The starting design is an antibody Fv that lies across a strand and a helix of its target, a Gp84-like domain-containing protein from Caudoviricetes. All structures and outcomes here are model predictions, and none comes from an experiment.

Target: MFTMTVTQIGTGKTGVVSASARQVVLDHLEASTKRNGFEVTWREPGVEGDVLRDGQIVATWEVTLS

Starting design: VH: QVQLQESGPGLVKPSETLSLTCTVSGGSVSSGNYAWGWIRQPPGKGLEWIGSILDEEIIDYNPSLKSRVTISVDTSKNQFSLKMNSMTAADTAVYYCARAAYLDEGGWFPSHFSLFDYWGQGTLVTVSS VL: QSALTQPPSVSGAPGQRVAISCTGSSADNEELNDVHWYQQLPRTAPKLLIYGNDKRLSGVPDRFSGSQSGTSASLVITGLQPEDEADYFCQSTYKKSPLRVFGTGTKVTVL

The predicted pose of the binder on its target:
């Protein structure tokens, strides 16, 4: 089970989803952020990175295996 | 003006499978802006989250129920459904469907559908021989 | 799995103040996001009352207020009215898993 955790900068609030495949949670992150006008960057492909608005990092994301 | 309505049998025999459907009107189950949940309440007791579905590939279950629960979505009928195997008397409850939403001012978080803003009326499911 | 802990019941006379606590586990792996509150009138479905710890949904009277401090949240009803007699549930999500958790519920009785 792969778990995507998105953590808001400053508040520490999170959004969390899980799926049986890594690509499923990555595709969800990309679709959700694009739908809401955000960009996603990768510090490590498929593992972790940032969510940006207007060039500013507003959240971090991470995929973990459980 | 979103409305949710549960449908299914009110009586289930022990060891059999419960099957419930929630019909959504005034909104779309496939918009990606909401998740769709099942919650139950035994008579005179509290609320228990059963699980929530975002789409066919992202489904979250209460770990205590996961081994016998399946939640699914039918986008062509604008419905989502609950199946629960091996029903016992302890599963007698009112079953609610609900929309999982995100109302925080930072409402840009993907998958942060943390609250339930619209509920169905609930349907009583009794497990009895 | 542990529910959020609430007192089973609280009571007050009309016009009085009642408070309902909602307490989570102190374990780090059970850290919670914001707390939401639902009112359930007799024989009806729950309805959202307070979200994001302290934000009232449109149409909710300002005599309802919420707050959070540490691992505990509180719903306060001031100026208690007979129509406030209901069950109240807190609810949150875990920061590290997709789990939703409800409180055990509190029956508010208006004397």
């Amino acid at each position: 089970m792969f778990t995507m955790t998105v953590t808001q900068i400053g508040t520490g609030k999170t959004g969390v989803v899980s799926a049986s495949a890594r690509q499923v949670v990555l595709d969800h992150l990309e679709a959700s952020t694009k739908r809401n006008g955000f960009e996603v960057t990768w510090r490590e492909p498929g593992v972790e990175g940032d969510v940006l608005r207007d060039g500013q990092i507003v959240a971090t994301w991470e995929v973990t295996l459980s | 003006q979103v409305q949710l309505q549960e449908s299914g049998p009110g009586l289930v025999k022990p060891s059999e499978t419960l099957s419930l459907t929630c019909t959504v009107s005034g909104g779309s189950v496939s918009s990606g802006n909401y998740a769709w949940g099942w919650i139950r309440q035994p008579p005179g007791k509290g609320l228990e989250w059963i699980g929530s579905i975002l789409d066919e590939e992202i489904i979250d279950y209460n770990p205590s129920l996961k081994s016998r629960v399946t939640i699914s979505v039918d986008t062509s009928k604008n419905q989502f459904s609950l199946k629960m195997n091996s029903m016992t008397a302890a599963d007698t409850a009112v079953y609610y469907c609900a929309r999982a939403a995100y109302l925080d001012e930072g409402g840009w978080f993907p998958s942060h559908f943390s609250l339930f803003d619209y509920w169905g009326q609930g349907t009583l499911v009794t497990v009895s021989s | 799995q542990s529910a959020l802990t609430q007192p089973p019941s609280v009571s007050g006379a009309p016009g009085q103040r009642v408070a309902i606590s909602c307490t989570g586990s102190s374990a780090d792996n059970e850290e919670l996001n914001d707390v939401h509150w639902y009112q359930q009138l007799p024989r009806t479905a729950p309805k959202l009352l307070i979200y994001g710890n302290d934000k009232r949904l449109s149409g909710v009277p300002d005599r309802f207020s919420g707050s959070q401090s540490g691992t505990s949240a509180s719903l306060v009803i001031t100026g208690l009215q007979p129509e406030d007699e209901a069950d109240y549930f807190c609810q949150s999500t875990y920061k590290k898993s997709p789990l939703r958790v409800f409180g055990t519920g509190t029956k508010v009785t208006v004397l």

Numbering is sequential along each chain. Binder residues are marked VH or VL, and unmarked residues belong to the target.

VL holds the strand: VL Asp34 forms a salt bridge with Lys13, VL Asn33 and VL Lys95 hydrogen-bond to Thr14, and VL Pro98 rests on Val16. On the helix, CDR-H1 hydrogen-bonds to Arg35, while CDR-H2 covers Val24 and His28. CDR-H3 spans both elements, with VH Asp104 pairing with Lys13 and VH Trp108 to VH His112 lying over a largely nonpolar surface that includes Val6, Val17 and Phe38. Each mutant is built on the baseline, the best design so far, and compared with it.

If the binder carried VH Leu54 to Met, VH Phe109 to His and VL Ser97 to Thr, would its binding get stronger? No, it is predicted to weaken greatly. In the baseline, VH Leu54 lies against His28, VH Phe109 covers Val6, Gln8 and Ala59, and VL Ser97 only grazes Val16. The mutant cannot be placed reliably on the target, so its contacts are unknown. A polar histidine may suit that greasy patch less well than phenylalanine does.

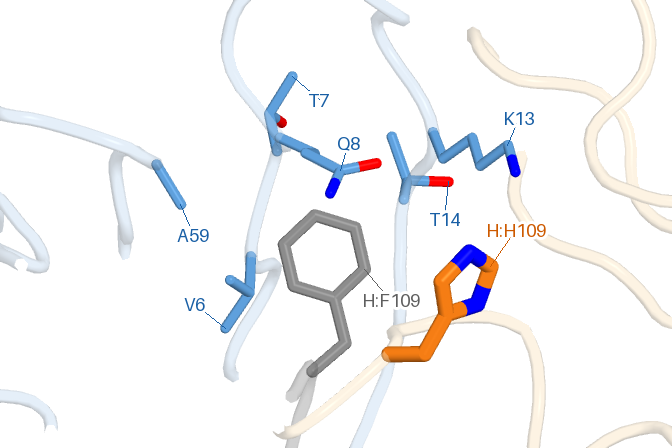
VH Phe109 to His near Val6, Gln8 and Ala59, with the old side chain gray, the new one orange and target residues blue. In every panel, a dashed line is a polar contact in that particular model; the text counts only contacts that most of the models share.

Does the mutant with VH Ser31 to Ile, VH Asp60 to Pro and VL Pro98 to Phe represent an improvement? No, it is a large predicted regression. VH Ser31 and VH Asp60 only brush Arg35 and Ser18, respectively, whereas VL Pro98 sits on Val16. No dependable pose emerges. Adding one proline and removing another could reshape both loops, although neither change is tested alone.

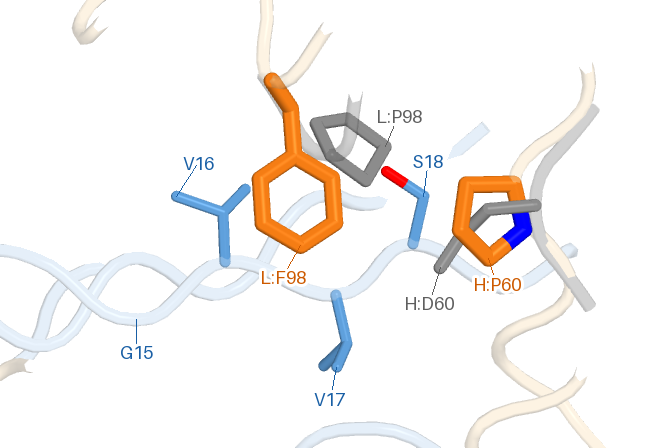
VL Pro98 to Phe and VH Asp60 to Pro near Val16 and Ser18, overlaid on the baseline pose.

Do VH Ser31 to Ala, VH Leu54 to Tyr and VL Lys96 to Met weaken binding? Yes, the predicted loss is large. Of the original residues, only VH Leu54 makes a substantial contact, with His28; VH Ser31 skims Arg35, and VL Lys96 skims Thr3 and Val16. The mutant's position is uncertain, and these contacts do not reveal the cause.

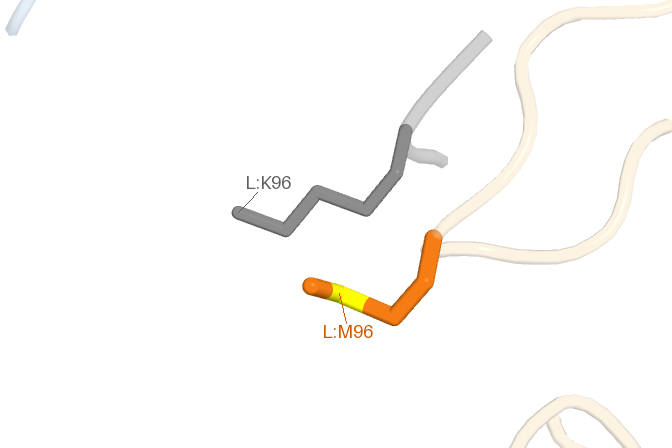
VL Lys96 to Met on the baseline pose, with no target residue close enough to be drawn.

How would you describe the impact of VH Asn33 to Arg, VL Asp34 to Thr and VL Tyr94 to Phe? Strongly negative, according to the prediction, with no settled pose. Arginine brings a positive charge to where VH Asn33 hydrogen-bonds with the positive Arg35, and threonine cannot replace the salt bridge from VL Asp34 to Lys13. Both look unfavorable electrostatically. VL Tyr94 has only marginal contact with Thr14 and Val16.

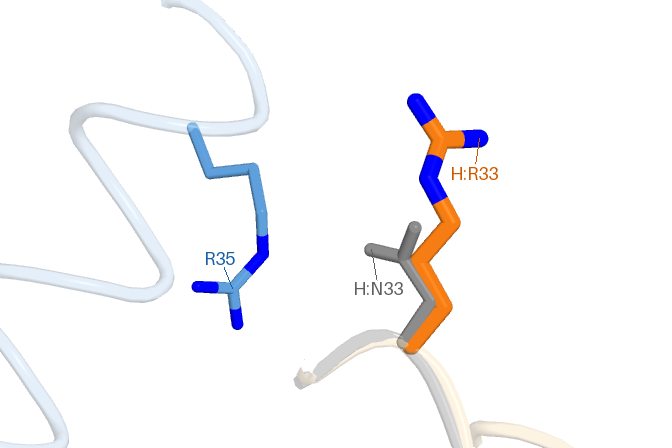
VH Asn33 to Arg beside Arg35, overlaid on the baseline pose.

Does the mutant with VH Leu54 to Asp and VL Asp34 to Phe weaken or strengthen the association? It is expected to weaken it greatly. A charged group replaces the leucine against His28, while an uncharged ring replaces the acid paired with Lys13. No trustworthy arrangement is found, and either change could be responsible.

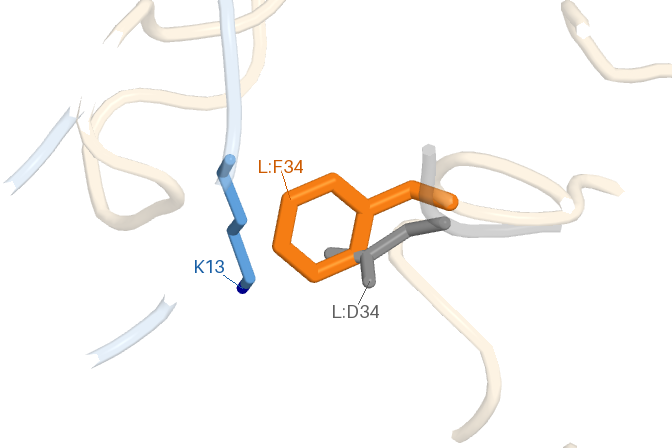
VL Asp34 to Phe beside Lys13, overlaid on the baseline pose.

How does predicted affinity change with VH Leu54 to His and VH Ile58 to Asn? It falls steeply. These CDR-H2 residues share His28, and VH Ile58 also reaches Val17 and Val24, bridging strand and helix. Making both polar plausibly spoils that hydrophobic cover, though the mutant is too poorly placed to confirm it.

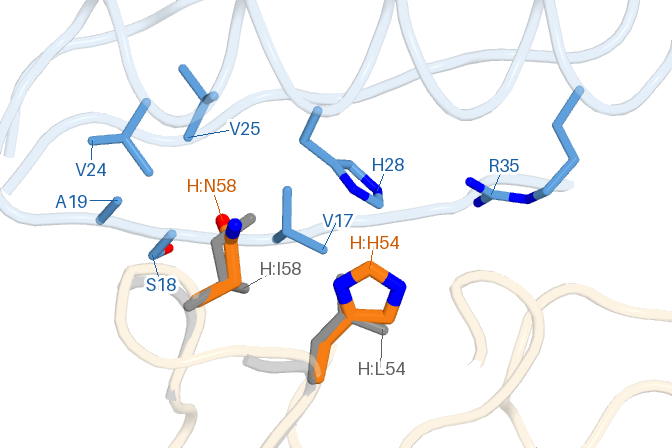
VH Ile58 to Asn and VH Leu54 to His near Val17, Val24 and His28, overlaid on the baseline pose.

If the binder carried VH Asn33 to Ser, VH Asp60 to His and VH Gly106 to Ser, would it bind more strongly? Yes, it is predicted to bind far more strongly. Where the aspartate only brushed Ser18, VH His60 lies against Val17 and Ser18 and hydrogen-bonds to the Ser18 backbone. VH Ser33 gives up the hydrogen bond to Arg35, and VH Ser106 grazes Gln8 much as glycine did. Elsewhere, VH Leu54 loosens from His28 and VH Phe109 leaves Ala59. The histidine's hold on the strand is the likeliest source of the gain, but it is not isolated. All three mutations enter the baseline.

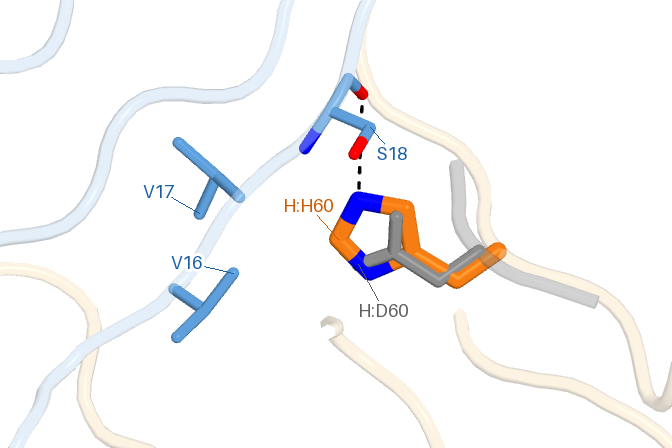
VH Asp60 to His beside Val16, Val17 and Ser18.

Is the mutant with VH His60 to Asn, VH Tyr102 to Leu and VH Ser111 to Thr an improvement? No, the prediction is a severe regression, without a reliable pose. Asparagine can hydrogen-bond but lacks the ring that VH His60 lays on Val17 and Ser18. Threonine adds a branch where VH Ser111 now meets His28. VH Tyr102 has no lasting target contact, so any effect there may be indirect.

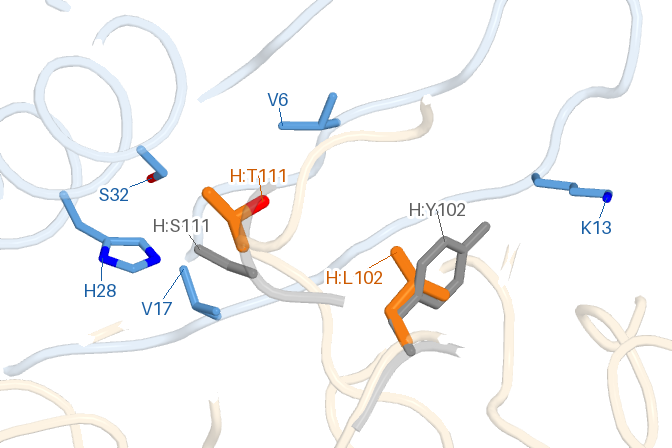
VH Ser111 to Thr and VH Tyr102 to Leu, with Val6, Lys13, Val17, His28 and Ser32.

Do VH Asp104 to Ser and VH Ser106 to Arg weaken binding? Yes, sharply, in the model. In this baseline, VH Asp104 only skims Lys13 and VH Ser106 only skims Gln8, yet the mutant finds no clear placement. Removing an acid and adding a base makes CDR-H3 more positive, which may be unwelcome near Lys13.

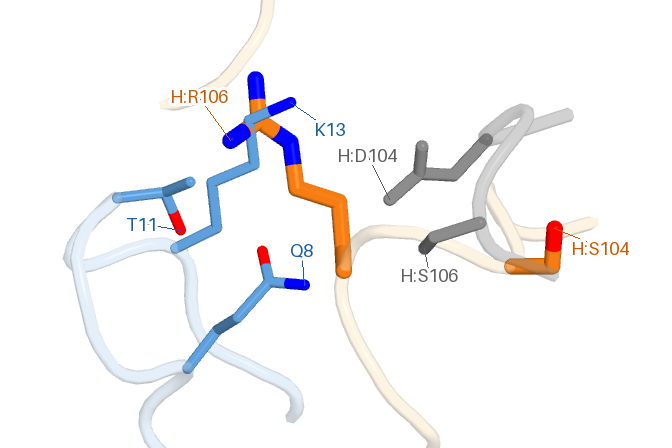
VH Ser106 to Arg and VH Asp104 to Ser near Gln8 and Lys13, overlaid on the baseline pose.

What is the impact of VH Leu54 to Phe and VH Ser111 to Tyr? Positive, with a clear predicted gain. VH Phe54 restores the packing against His28 that leucine had largely lost. VH Tyr111 exchanges the serine's contact with His28 for Val6, Val17, Leu29 and Ser32. Its ring appears to fill a mostly hydrophobic groove between the strands and the helix that serine is too small to occupy. The two mutations share the credit, and both join the baseline.

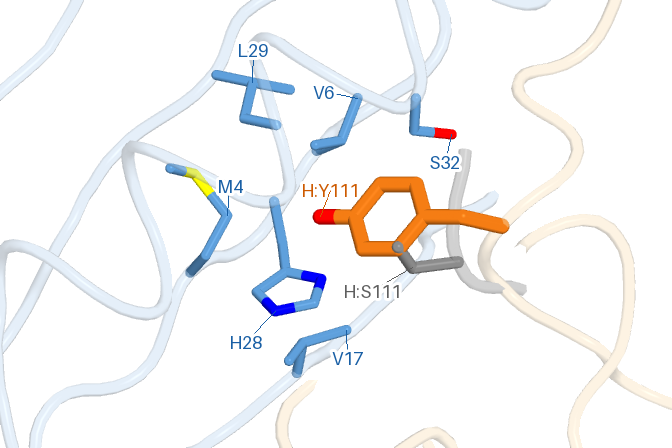
VH Ser111 to Tyr among Val6, Val17, His28, Leu29 and Ser32.

Does the mutant with VH Ile58 to Tyr, VH Trp108 to Ser and VH His112 to Ser weaken or strengthen the association? It weakens it greatly, the model predicts. VH Tyr58 keeps Val24 and His28 and hydrogen-bonds to the Val24 backbone, but loses Val17. The serines surrender the packing of VH Trp108 on Val6 and VH His112 on Gly15, leaving only a light touch from VH Ser108 on Phe38. VH Glu57 also leaves Val24, while VH Pro110 gains Phe38 and VH Tyr111 hydrogen-bonds to His28. The new contacts apparently cannot repay the lost packing.

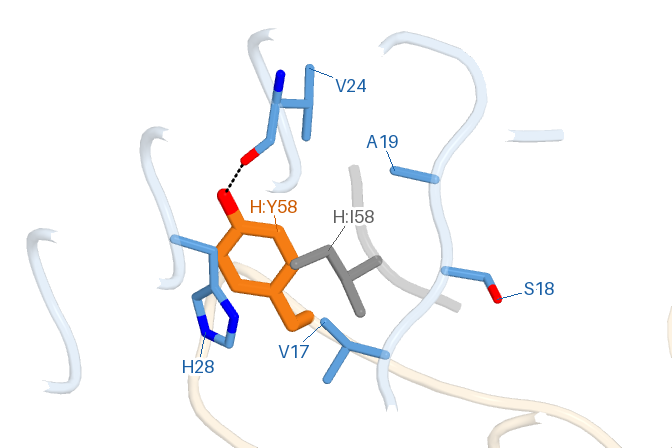
VH Ile58 to Tyr near Val17, Val24 and His28.

What happens to predicted affinity with VH Gly107 to Leu, VL Asn33 to Ala and VL Pro98 to Phe? It drops a long way, and the pose becomes uncertain. Alanine has no amide to reproduce the hydrogen bonds from VL Asn33 to Thr14 and its backbone. Bulkier residues may also crowd the sites where VL Pro98 meets Val16 and VH Gly107 passes Phe38 and Arg53.

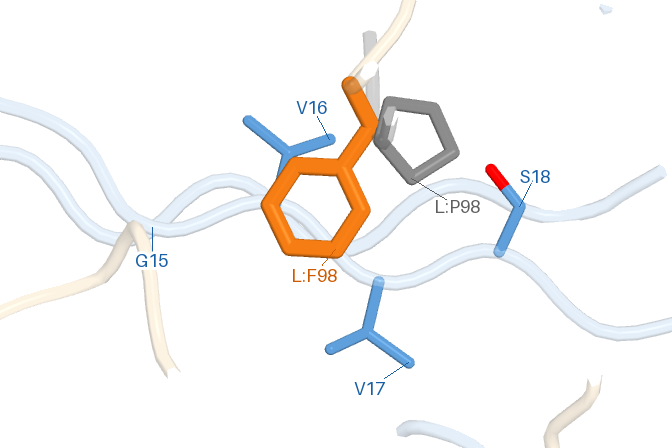
VL Pro98 to Phe beside Gly15, Val16 and Val17, overlaid on the baseline pose.

If the binder carried VH Phe54 to Tyr and VL Lys95 to Tyr, would binding get stronger? No, it is expected to become much weaker. VH Tyr54 still lies against His28 and VL Tyr95 against Thr14, but the backbone hydrogen bond between VL Lys95 and Thr14 disappears. Since tyrosine has the same backbone groups, this suggests a shift in the loop. The added hydroxyl on VH Tyr54 could also carry a cost.

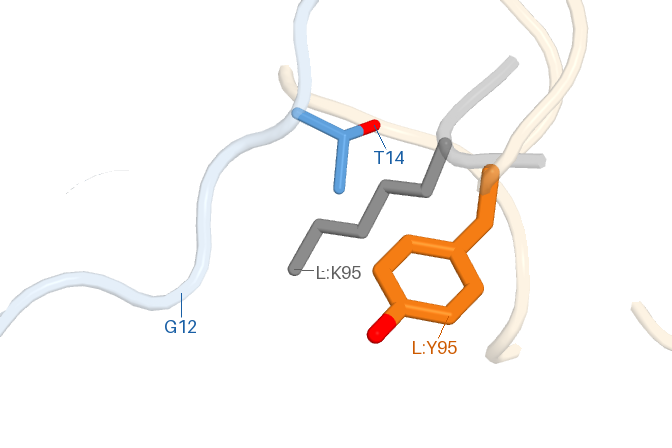
VL Lys95 to Tyr beside Gly12 and Thr14.

Does the mutant with VL Lys96 to Arg and VL Ser97 to Gly improve on the baseline? No, it is a clear predicted regression. Both CDR-L3 positions graze Val16 before and after, so the contacts do not explain it. Glycine might make the loop more flexible.

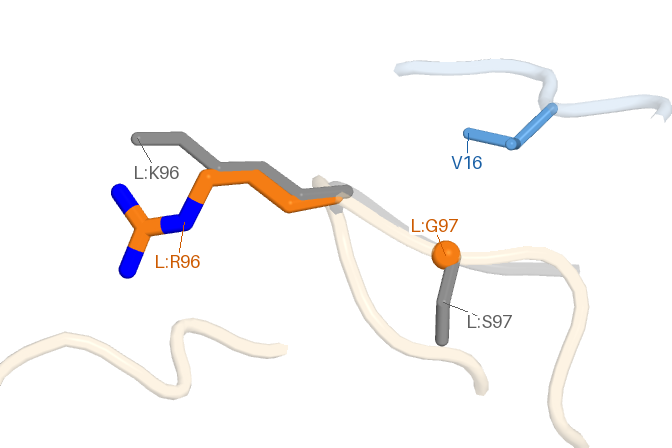
VL Ser97 to Gly and VL Lys96 to Arg near Val16.

Do VH Phe54 to Ile, VH Ser106 to Gly and VL Asn33 to Gly weaken binding? Yes, the computed loss is large, with no dependable pose. The mutant gives up the aromatic ring against His28 and the amide that hydrogen-bonds to Thr14, so it may lose its footing on both helix and strand. Restoring VH Gly106 affects only a faint contact with Gln8.

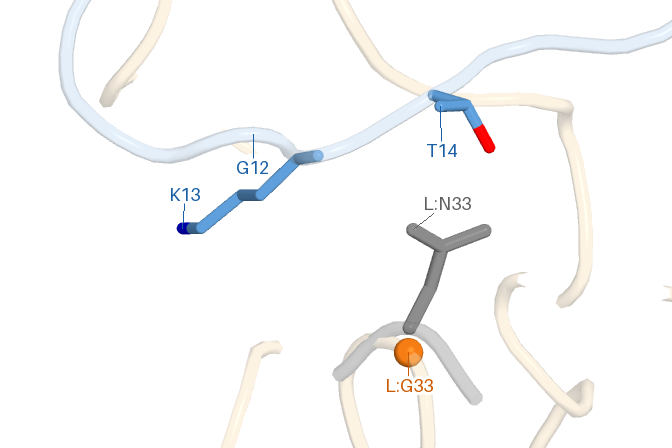
VL Asn33 to Gly near Gly12, Lys13 and Thr14, overlaid on the baseline pose.

How would you describe the impact of VH Tyr111 to His, VL Asp34 to Asn and VL Lys95 to Pro? Very negative, by prediction, and the mutant cannot be positioned with certainty. Histidine is smaller and more polar than the tyrosine among Val6, Val17 and Leu29. Asparagine removes the charge that pairs with Lys13, and proline constrains the backbone that bonds to Thr14. Any of these could account for the loss.

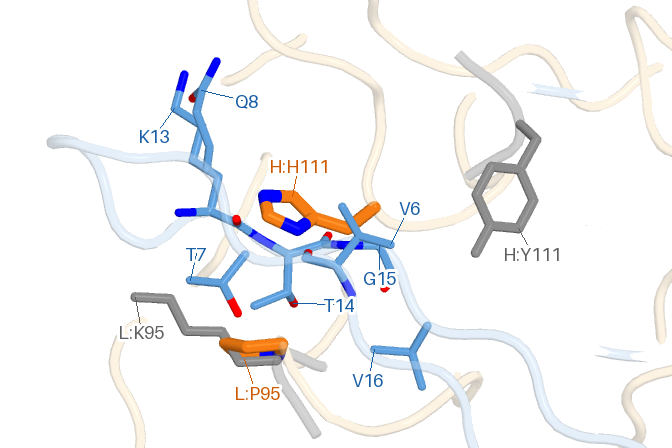
VH Tyr111 to His and VL Lys95 to Pro, with Val6, Thr14 and Val16, overlaid on the baseline pose.

Does the mutant with VH Ser31 to Tyr, VH Gly107 to Asp and VL Tyr94 to Gly weaken or strengthen the association? It is predicted to weaken it greatly. VH Tyr31 loses the slight contact with Arg35, and VL Gly94 those with Thr14 and Val16. VH Asp107 brushes Lys13 instead of Phe38 and Arg53, without forming a salt bridge. VH Phe109 gains Val51, but VL Lys95 stops packing against Thr14. These peripheral residues may matter by holding the loops in shape.

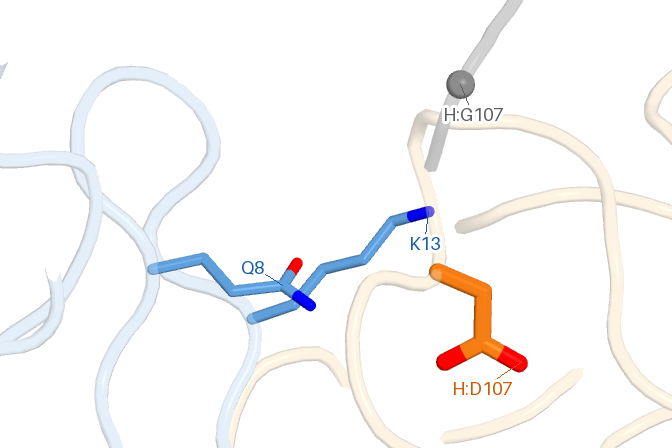
VH Gly107 to Asp near Gln8 and Lys13, with the baseline binder overlaid on the mutant's pose.

How does predicted affinity respond to VH Ile58 to Val and VL Pro98 to Lys? It falls heavily, and no reliable pose remains. Valine shortens the side chain spanning Val17, Val24 and His28, while lysine puts a flexible, charged chain where proline meets Val16. Both may erode hydrophobic packing.

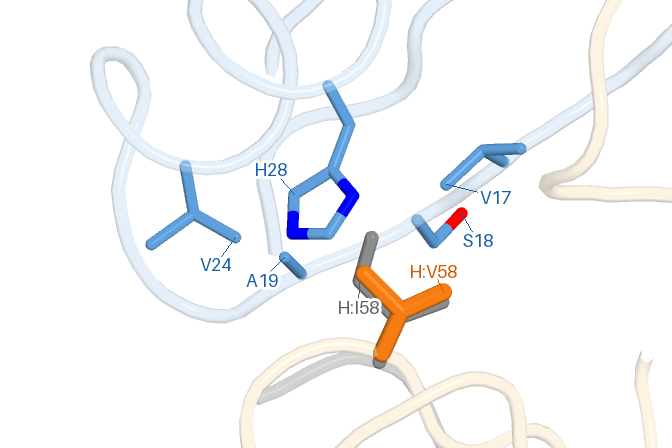
VH Ile58 to Val near Val17, Val24 and His28, overlaid on the baseline pose.

The best design overall carries VH Asn33 to Ser, VH Leu54 to Phe, VH Asp60 to His, VH Gly106 to Ser and VH Ser111 to Tyr, with VL unchanged. It is predicted to bind far better than the starting design, and its interface is modelled with confidence.

Final design: VH: QVQLQESGPGLVKPSETLSLTCTVSGGSVSSGSYAWGWIRQPPGKGLEWIGSIFDEEIIHYNPSLKSRVTISVDTSKNQFSLKMNSMTAADTAVYYCARAAYLDESGWFPYHFSLFDYWGQGTLVTVSS VL: QSALTQPPSVSGAPGQRVAISCTGSSADNEELNDVHWYQQLPRTAPKLLIYGNDKRLSGVPDRFSGSQSGTSASLVITGLQPEDEADYFCQSTYKKSPLRVFGTGTKVTVL

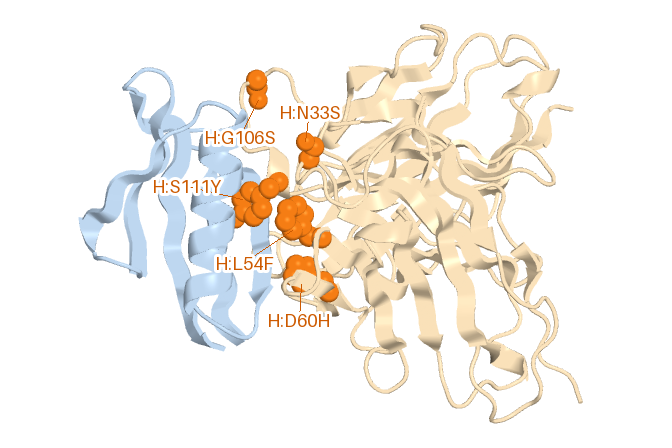
The final complex, with the target pale blue, the binder pale orange and the side chains that differ from the start as orange spheres.

The predictions favor a binder that covers the surface between strands and helix with large, mostly hydrophobic side chains. VH Tyr111 reaches Val6, Val17, Leu29 and Ser32, supported by VH Trp108 on Val6 and VH Phe109 on Val6, Ser32, Thr33 and Phe38. In CDR-H2, they favor phenylalanine at VH 54 against His28, isoleucine at VH 58 across Val17, Val24 and His28, and histidine at VH 60 for both packing and a hydrogen bond to the Ser18 backbone.

Along the rest of that strand, they favor an acid at VL 34 for Lys13, an amide at VL 33 and an undisturbed backbone at VL 95 for Thr14, and the rings of VH His112 and VL Pro98 over Gly15 and Val16. They disfavor smaller or more polar replacements for the hydrophobic core, added positive charge near Lys13 or Arg35, and changes likely to reshape CDR-L3. Because every mutant combines mutations, these preferences are inferred from groups of changes and remain uncertain for any single position.